Scientist: The target is small ribosomal subunit protein bS20 from Fusobacterium nucleatum subsp. nucleatum: MANSKSAKKRILVAERNRVRNQAVKTRVKTMAKKVLSTIEVKDVEAAKVALSVAYKEFDKAVSKGILKKNTASRKKARLAAKVNSLVSSL

The starting antibody Fv, numbered sequentially along each chain, is: VH: QITLKESGPTLVKPTQTLTLTCTFSGFSVSEEGSALSWIRQPPGKALEWLASIGWSGYEVYNPSLKSRLTVTKDTSKNQVVLTMTNMDPVDTATYYCARIEGRIIAYWGQGTLVTVSS VL: DIQMTQSPSSLSTSVGDRVTITCRASQDISKYLAWYQQKPGKAPKLLIYDATKLQSGVASRFSGSGSGTDFTFTISSLQPEDVATYFCQQYYRATRTFGQGTKLEIK

Predicted structure:
């Protein structure tokens, strides 16, 4: 029952965890979008920096159990391939 | 064959807003990897990059001029438009439209001289 | 902003001579440097990209070298049609910047 002391505590802890996990998910999405925008404007320096930041955010999400390791690895690899295409050739 | 051509006024008065149109053919600005740039060259001076616009519409501006510049595109007309506010005699230059291929500015329009004078 | 310092500002030499122009970046720009040729009243023409790579259709007497901050452009044997102004340009950042140019003339 939501009015019992134990039930109220469980509701507060669940909401805190939900907000924290959503913030991590949002940062991952934001940093992945940042990588793509730097590629579109053809900024090699910014793309390398953004990729490094995105990697850190993916790794954080994995360590918190919010993303599976294999899912994060595939997404990181796809972003890295796009940055490498910008860096390596016309 | 890729072509780019700048059009707009050749004479503007100080404080007026300059609007230049780049009309191009042989590529689409919506194709992934496409980007167009505006670059200017004052008489006898170095080239200065002004702005670029990418295939999904991301814009990037020269930070020293950002408050005065707007770049837009119209894919259906094969046009990119540069607007530059509060023109001053120091803004007298040849203005080029150019296509970025990969990372490199490979194709240039012929340029249009814009004179800012009373 | 990445400043590109080009030298010399002008150069007068003879047909057949070797021409060397240098460009220095204010920070490490890796290989992301291009060289352009510009004739009076014309748009720049790309000659060299990624510091050392010759653009398609460009004569083999043109070459580039360097990486990081110091770059060199060379014409191995100057021809009359090479009279022009030459510019370096960095594209390491979206904010592209150009050298001030080297005006090349024939004696």
């Amino acid at each position: 029952m939501a009015n019992s002391k134990s039930a109220k505590k469980r509701i507060l802890v669940a909401e805190r965890n939900r907000v924290r996990n959503q913030a991590v998910k949002t940062r991952v999405k934001t940093m992945a979008k940042k990588v793509l925008s730097t590629i579109e404007v053809k900024d090699v320096e910014a793309a390398k920096v953004a990729l490094s930041v995105a990697y850190k955010e993916f790794d954080k999400a994995v360590s918190k159990g919010i993303l599976k390791k294999n899912t994060a690895s595939r997404k990181k690899a796809r972003l890295a391939a796009k940055v490498n295409s910008l860096v390596s050739s016309l | 064959q890729i072509t780019l051509k700048e059009s707009g006024p050749t004479l503007v008065k100080p404080t007026q807003t300059l609007t230049l149109t780049c009309t191009f053919s042989g590529f689409s600005v919506s194709e992934e990897g496409s980007a167009l740039s505006w670059i200017r060259q004052p008489p006898g001076k170095a080239l200065e990059w002004l702005a670029s616009i990418g295939w999904s519409g991301y814009e990037v501006y020269n930070p020293s001029l950002k408050s005065r510049l707007t770049v837009t595109k119209d894919t259906s007309k094969n046009q990119v438009v540069l607007t530059m506010t509060n023109m001053d005699p120091v803004d007298t230059a040849t203005y080029y439209c150019a296509r970025i291929e990969g990372r490199i500015i490979a194709y240039w329009g012929q340029g249009t001289l814009v004179t800012v004078s009373s | 902003d990445i400043q590109m310092t080009q030298s010399p500002s002008s150069l007068s030499t003879s047909v057949g001579d070797r021409v060397t122009i240098t460009c220095r970046a204010s920070q490490d720009i890796s290989k992301y440097l291009a060289w352009y040729q510009q004739k009076p009243g014309k748009a720049p023409k790309l000659l060299i990209y990624d510091a050392t790579k010759l653009q398609s259709g460009v004569a083999s007497r043109f070459s580039g070298s360097g990486s990081g901050t110091d770059f060199t452009f060379t014409i191995s044997s100057l021809q009359p049609e090479d009279v022009a102004t030459y510019f370096c340009q960095q594209y390491y950042r979206a904010t592209r910047t150009f050298g001030q140019g080297t005006k090349l003339e024939i004696k």

Every structure and binding effect we discuss is computed, not measured.

How would you categorise VL Y to R at position 91 with VL R to Y at position 96?

Colleague: Strongly affinity-reducing, by prediction. VL Y91 only grazes target K42 and V44, and VL R96 target V41 and K42, yet the mutant cannot be placed reliably on the target. Such faint contacts don't explain the loss.

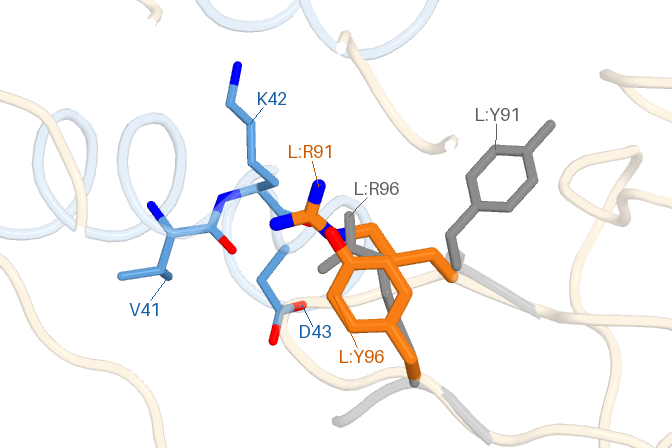
VL Y to R at position 91 and R to Y at position 96, overlaid on the earlier pose near target V41, K42 and D43, with old side chains gray, new ones orange and target residues blue. Throughout, dashed lines are the polar contacts of just the one model drawn; the discussion ignores those that don't recur across predictions.

Scientist: Does VH I to P at position 100 with VL R to S at position 93 disrupt association?

Colleague: Yes, predicted association is badly disrupted. VH I100 rests against target K42, and VL R93 forms a salt bridge with target E45. The mutant has no dependable pose, perhaps because proline distorts CDR-H3, serine loses the charge pairing, or both.

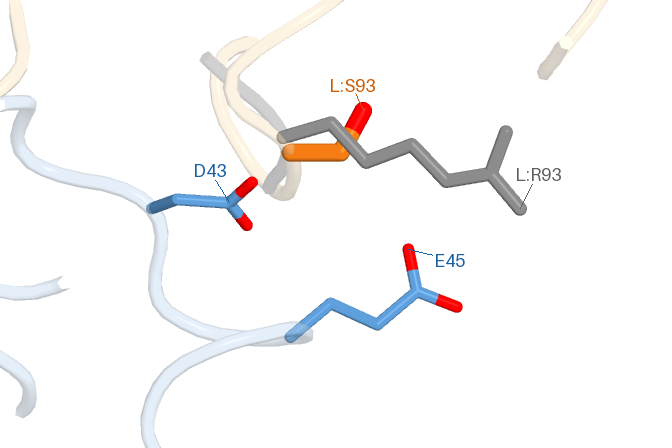
VL R to S at position 93, beside target D43 and E45.

Scientist: Quick question: does VH E to A at position 101 improve binding?

Colleague: Yes, predicted binding goes up, making this the best design so far. Glutamate hardly reaches target L90, whereas alanine sits against it, and VH R103 gains packing with target K42 and V87. A small nonpolar group probably suits that leucine better than a charge.

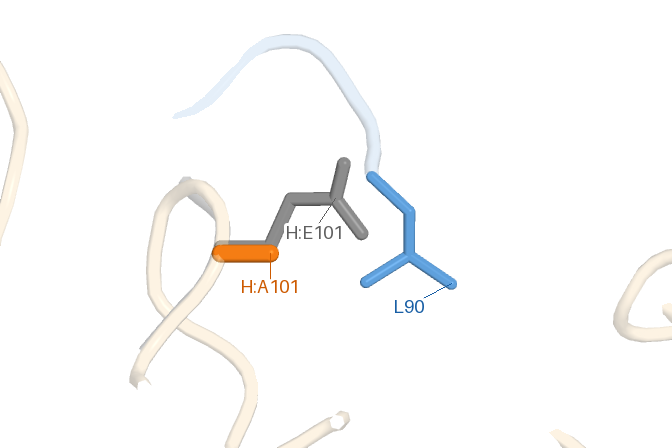
VH E to A at position 101, beside target L90.

Scientist: True or false: adding VH E to L at position 59 and VH G to Y at position 102 boosts affinity.

Colleague: False; computed affinity falls sharply. VH position 59 has no lasting target contact either way. Tyrosine keeps glycine's backbone hydrogen bond to target K42, but VH A101 and I104 lose their packing with target L90, and VH R103 with target V87, suggesting CDR-H3 shifts.

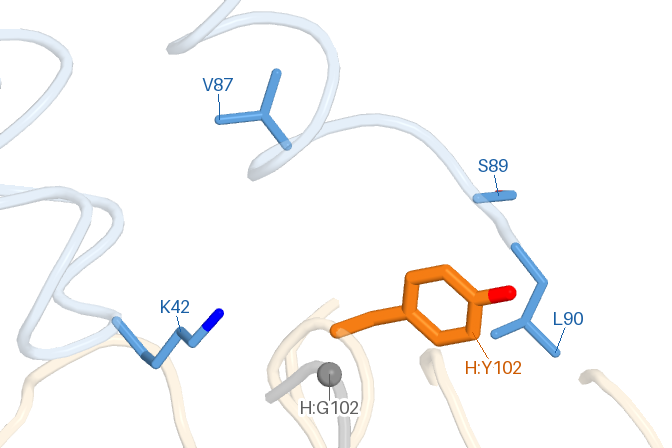
VH G to Y at position 102, near target K42, V87 and L90.

Scientist: Should VH G to Y at position 102, on its own, be avoided?

Colleague: Yes, modelled binding drops steeply. Glycine's backbone bonds to target K42, while this mutant has no trustworthy pose. The ring may not fit the loop's present surroundings.

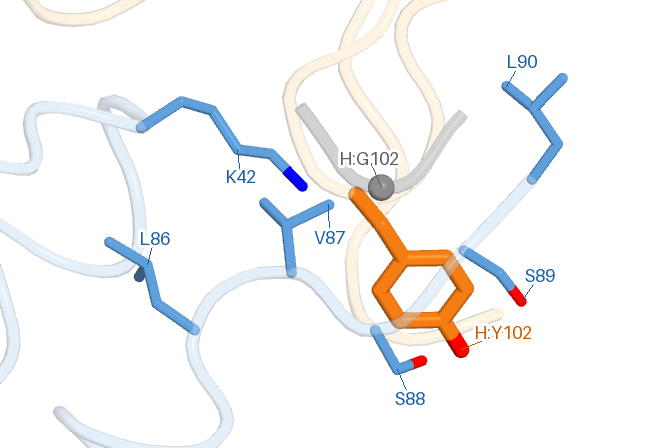
VH G to Y at position 102, overlaid on the earlier pose near target K42 and L86 through L90.

Scientist: How would you categorise VH Y to T at position 58 with VH G to F at position 102?

Colleague: Strongly affinity-reducing in the prediction, with no reliable placement. VH Y58 lies against target S37 and E40, which threonine may be too short to cover. Phenylalanine could also crowd the backbone bond to target K42.

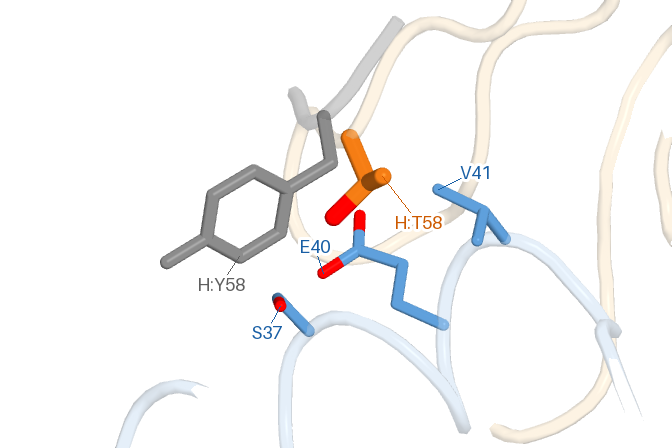
VH Y to T at position 58, overlaid on the earlier pose near target S37, E40 and V41.

Scientist: Does VH G to L at position 102 disrupt association?

Colleague: Yes, severely, according to the prediction. No convincing complex emerges, so the difficulty beside target K42 apparently extends beyond aromatic side chains.

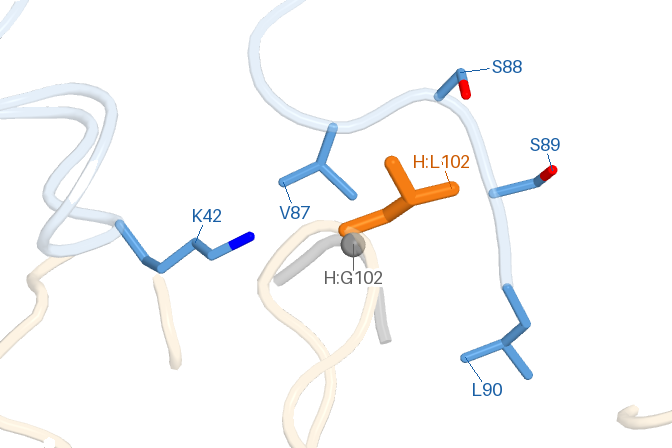
VH G to L at position 102, overlaid on the earlier pose near target K42 and V87 through L90.

Scientist: Does VH Y to D at position 58 make it bind better?

Colleague: No, it is predicted to bind far worse, and its placement is uncertain. Aspartate removes the ring covering target S37 and E40, and its negative charge may repel that glutamate.

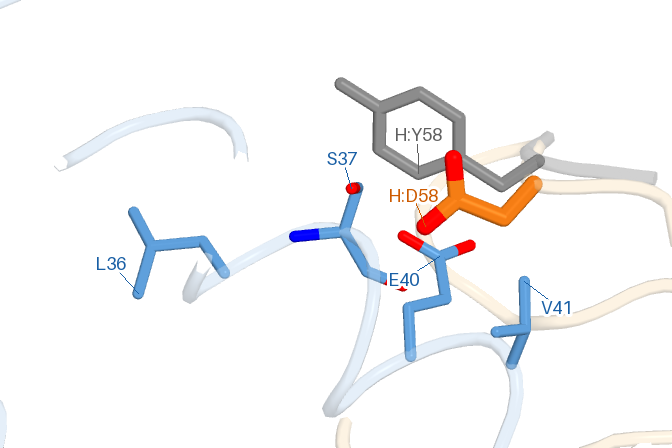
VH Y to D at position 58, overlaid on the earlier pose near target S37, E40 and V41.

Scientist: True or false: VH L to F at position 36 with VH G to Y at position 102 boosts affinity.

Colleague: True, predicted affinity rises, and both substitutions are kept. VH Y102 retains the backbone bond to target K42 and packs against target L90, which VH A101 releases. VH A35 gains packing with target K42 as VH R103 loses it, and VH W55 leaves target I39. New hydrogen bonds join VH R103 to target S88's backbone and VL K31 to target S89.

Neither residue at VH position 36 steadily contacts the target. Since the tyrosine alone fares badly, phenylalanine may reshape the antibody's internal packing to accommodate it.

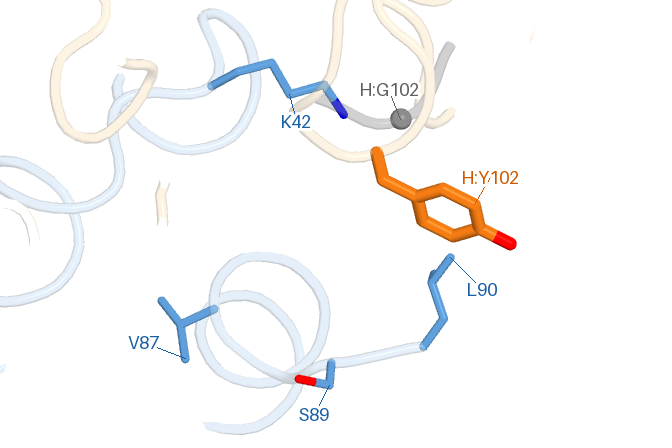
VH G to Y at position 102, near target K42, S89 and L90.

Scientist: Should VL Y to F at position 91 with VL R to A at position 93 be avoided?

Colleague: Yes, expected binding drops. Either ring merely brushes target K42 and V44. Alanine still touches target E45 but loses the salt bridge, a plausible cause, though the substitutions aren't separated.

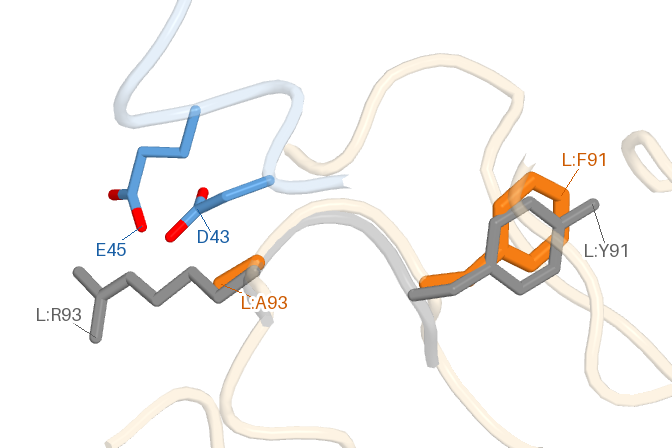
VL R to A at position 93 and Y to F at position 91, with target D43 and E45.

Scientist: How would you categorise VH V to L at position 29?

Colleague: Strongly affinity-reducing, as computed, with no dependable pose. The valine has no persistent target contact, so contacts don't explain this; a larger residue might disturb CDR-H1.

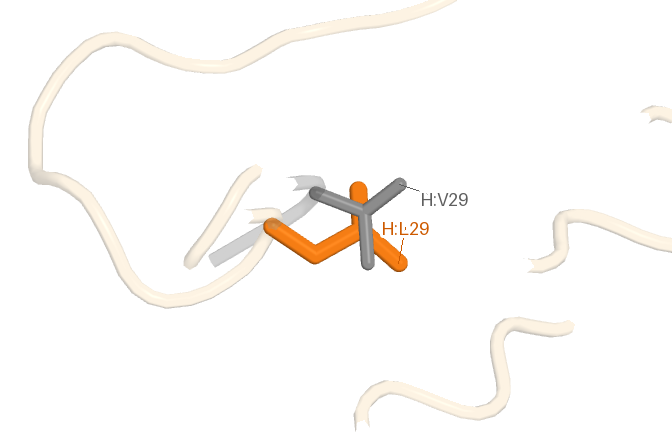
VH V to L at position 29, overlaid on the earlier pose, with no target residue close enough to draw.

Scientist: Does VL Q to K at position 27 with VL Y to H at position 91 disrupt association?

Colleague: No, predicted association is promoted, and this becomes the best design so far. Glutamine by now only skims target E45, whereas the positively charged lysine forms a salt bridge with it. Histidine grazes target V44 as tyrosine does, but no longer target K42, whose backbone gains a hydrogen bond from VL R96. VL D50 also bonds to target S89, and VL A94 packs against target V41. Neither substitution can take sole credit.

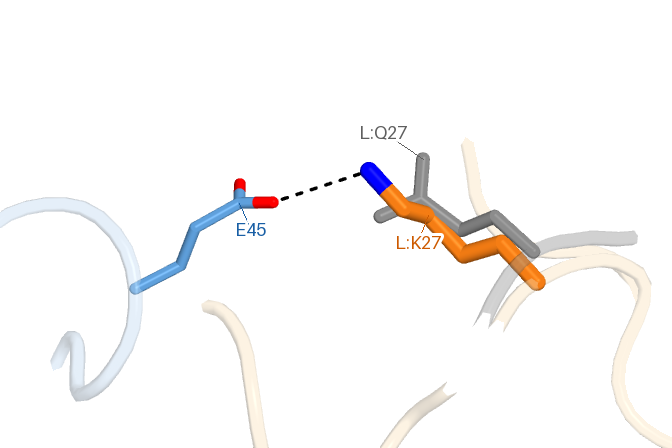
VL Q to K at position 27, beside target E45.

Scientist: Does VH S to W at position 34 with VL Y to N at position 92 improve binding?

Colleague: No, modelled binding is worse. VH position 34 scarcely meets target K42 either way. Asparagine preserves the backbone hydrogen bonds with target V44 and E45 but loses the ring's packing there, which probably matters. The VL K27 salt bridge also goes, as do VL K31's bond and VL Y32's packing with target V87.

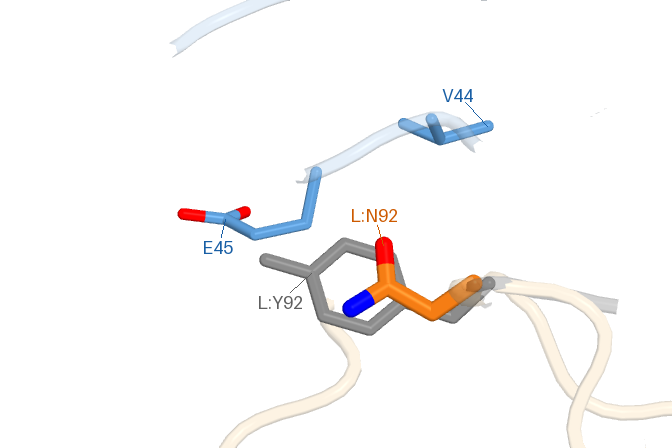
VL Y to N at position 92, beside target V44 and E45.

Scientist: True or false: VH S to Y at position 56 boosts affinity.

Colleague: False; predicted affinity stays about level, so serine remains. Tyrosine keeps the backbone bond to target E40 and trades the side-chain hydrogen bond for packing. VH W55 loses its own bond to that glutamate, while packing with target I39 and V41 appears. These changes may cancel.

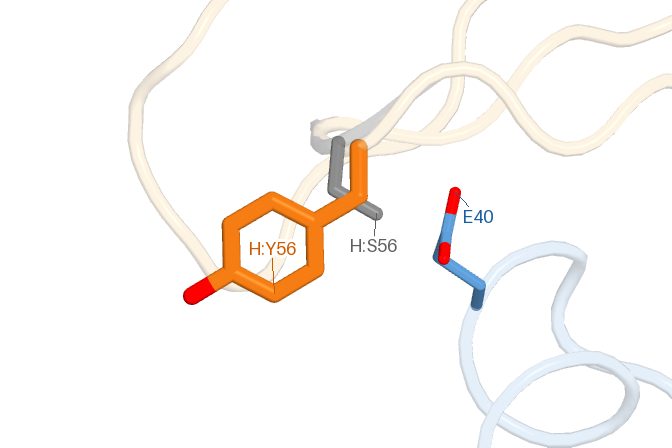
VH S to Y at position 56, beside target E40.

Scientist: Should VH S to Q at position 34 with VL A to R at position 94 be avoided?

Colleague: Yes, computed binding plunges, leaving no credible pose. VH S34 only brushes target K42, but VL A94 nestles against target V41 and D43, its backbone bonding to the latter. Arginine may be too bulky there, though glutamine could contribute.

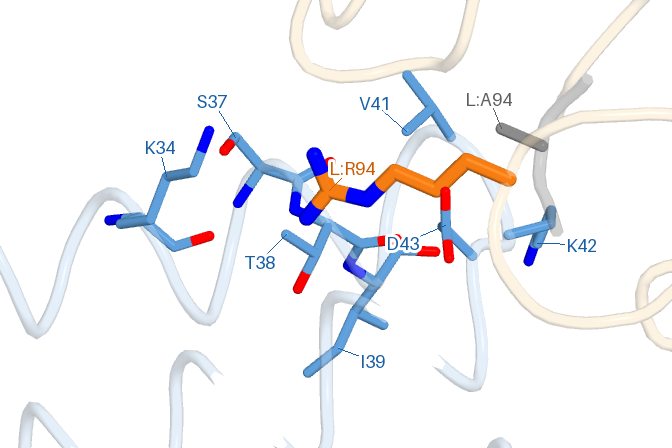
VL A to R at position 94, overlaid on the earlier pose near target V41, K42 and D43.

Scientist: How would you categorise VL K to H at position 31 with VL H to W at position 91?

Colleague: Affinity-reducing, by prediction. VL K31 hydrogen-bonds to target S89 and V87's backbone; the shorter histidine just skims that valine. Tryptophan packs more closely against target V44, but VH Y102 loses target L90. The losses seem to outweigh the added packing.

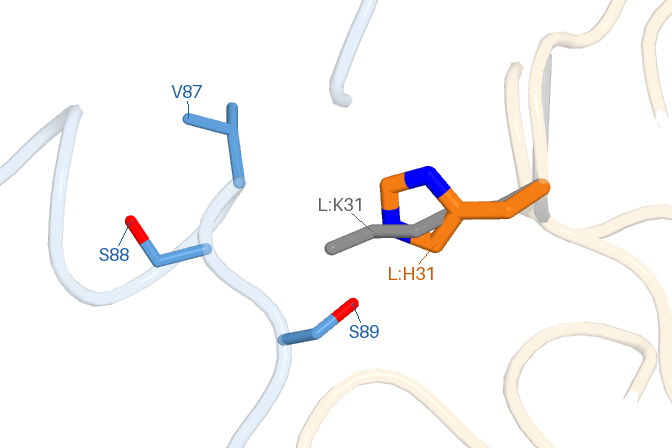
VL K to H at position 31, near target V87, S88 and S89.

Scientist: Does VH S to N at position 56 disrupt association?

Colleague: Yes, predicted association suffers greatly, with no reliable pose. Serine bonds to target E40 through both backbone and side chain. Since tyrosine is tolerated, losing the side-chain bond alone doesn't explain this.

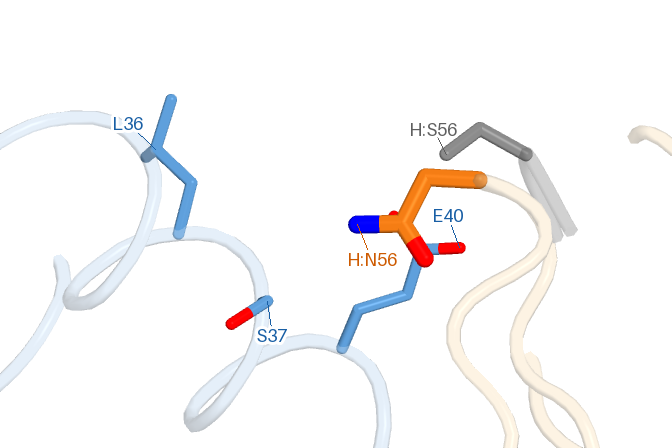
VH S to N at position 56, overlaid on the earlier pose near target L36, S37 and E40.

Scientist: Which design is best overall?

Colleague: It combines VH F36, A101 and Y102 with VL K27 and H91, and is predicted to bind far better than the start: VH: QITLKESGPTLVKPTQTLTLTCTFSGFSVSEEGSAFSWIRQPPGKALEWLASIGWSGYEVYNPSLKSRLTVTKDTSKNQVVLTMTNMDPVDTATYYCARIAYRIIAYWGQGTLVTVSS VL: DIQMTQSPSSLSTSVGDRVTITCRASKDISKYLAWYQQKPGKAPKLLIYDATKLQSGVASRFSGSGSGTDFTFTISSLQPEDVATYFCQQHYRATRTFGQGTKLEIK

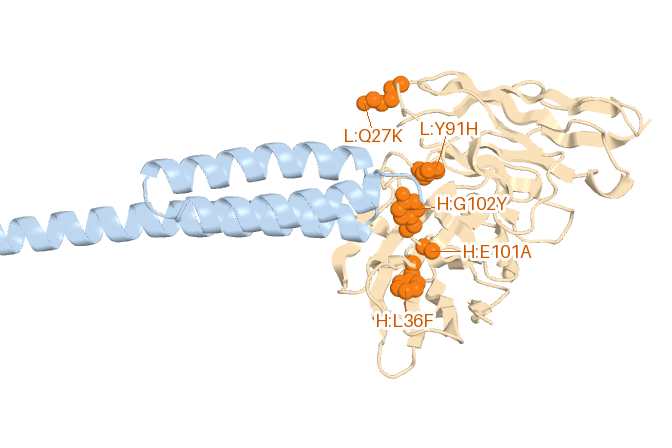
The final complex, with the target pale blue, the binder pale orange and side chains differing from the start as orange spheres.

Scientist: What does this target want from a binder?

Colleague: The predictions favor backbone hydrogen bonds from VH W55 through Y58 to target E40, and from VH G33 and Y102 to target K42. They favor aromatic packing by VH Y58 against target S37 and E40, and by VL Y92 against target V44 and E45, with positive VL K27 and R93 pairing with E45. The target's tail, L86 through L90, takes hydrogen bonds from VH R103 and VL K31, Y32 and D50. Small alanine suits VH position 101 and apparently VL position 94.

They disfavor aspartate at VH position 58, asparagine at VH position 56 and leucine at VH position 29. Bulk at VH position 102 depends on context: among these mutants, it is favored only as tyrosine accompanied by VH F36.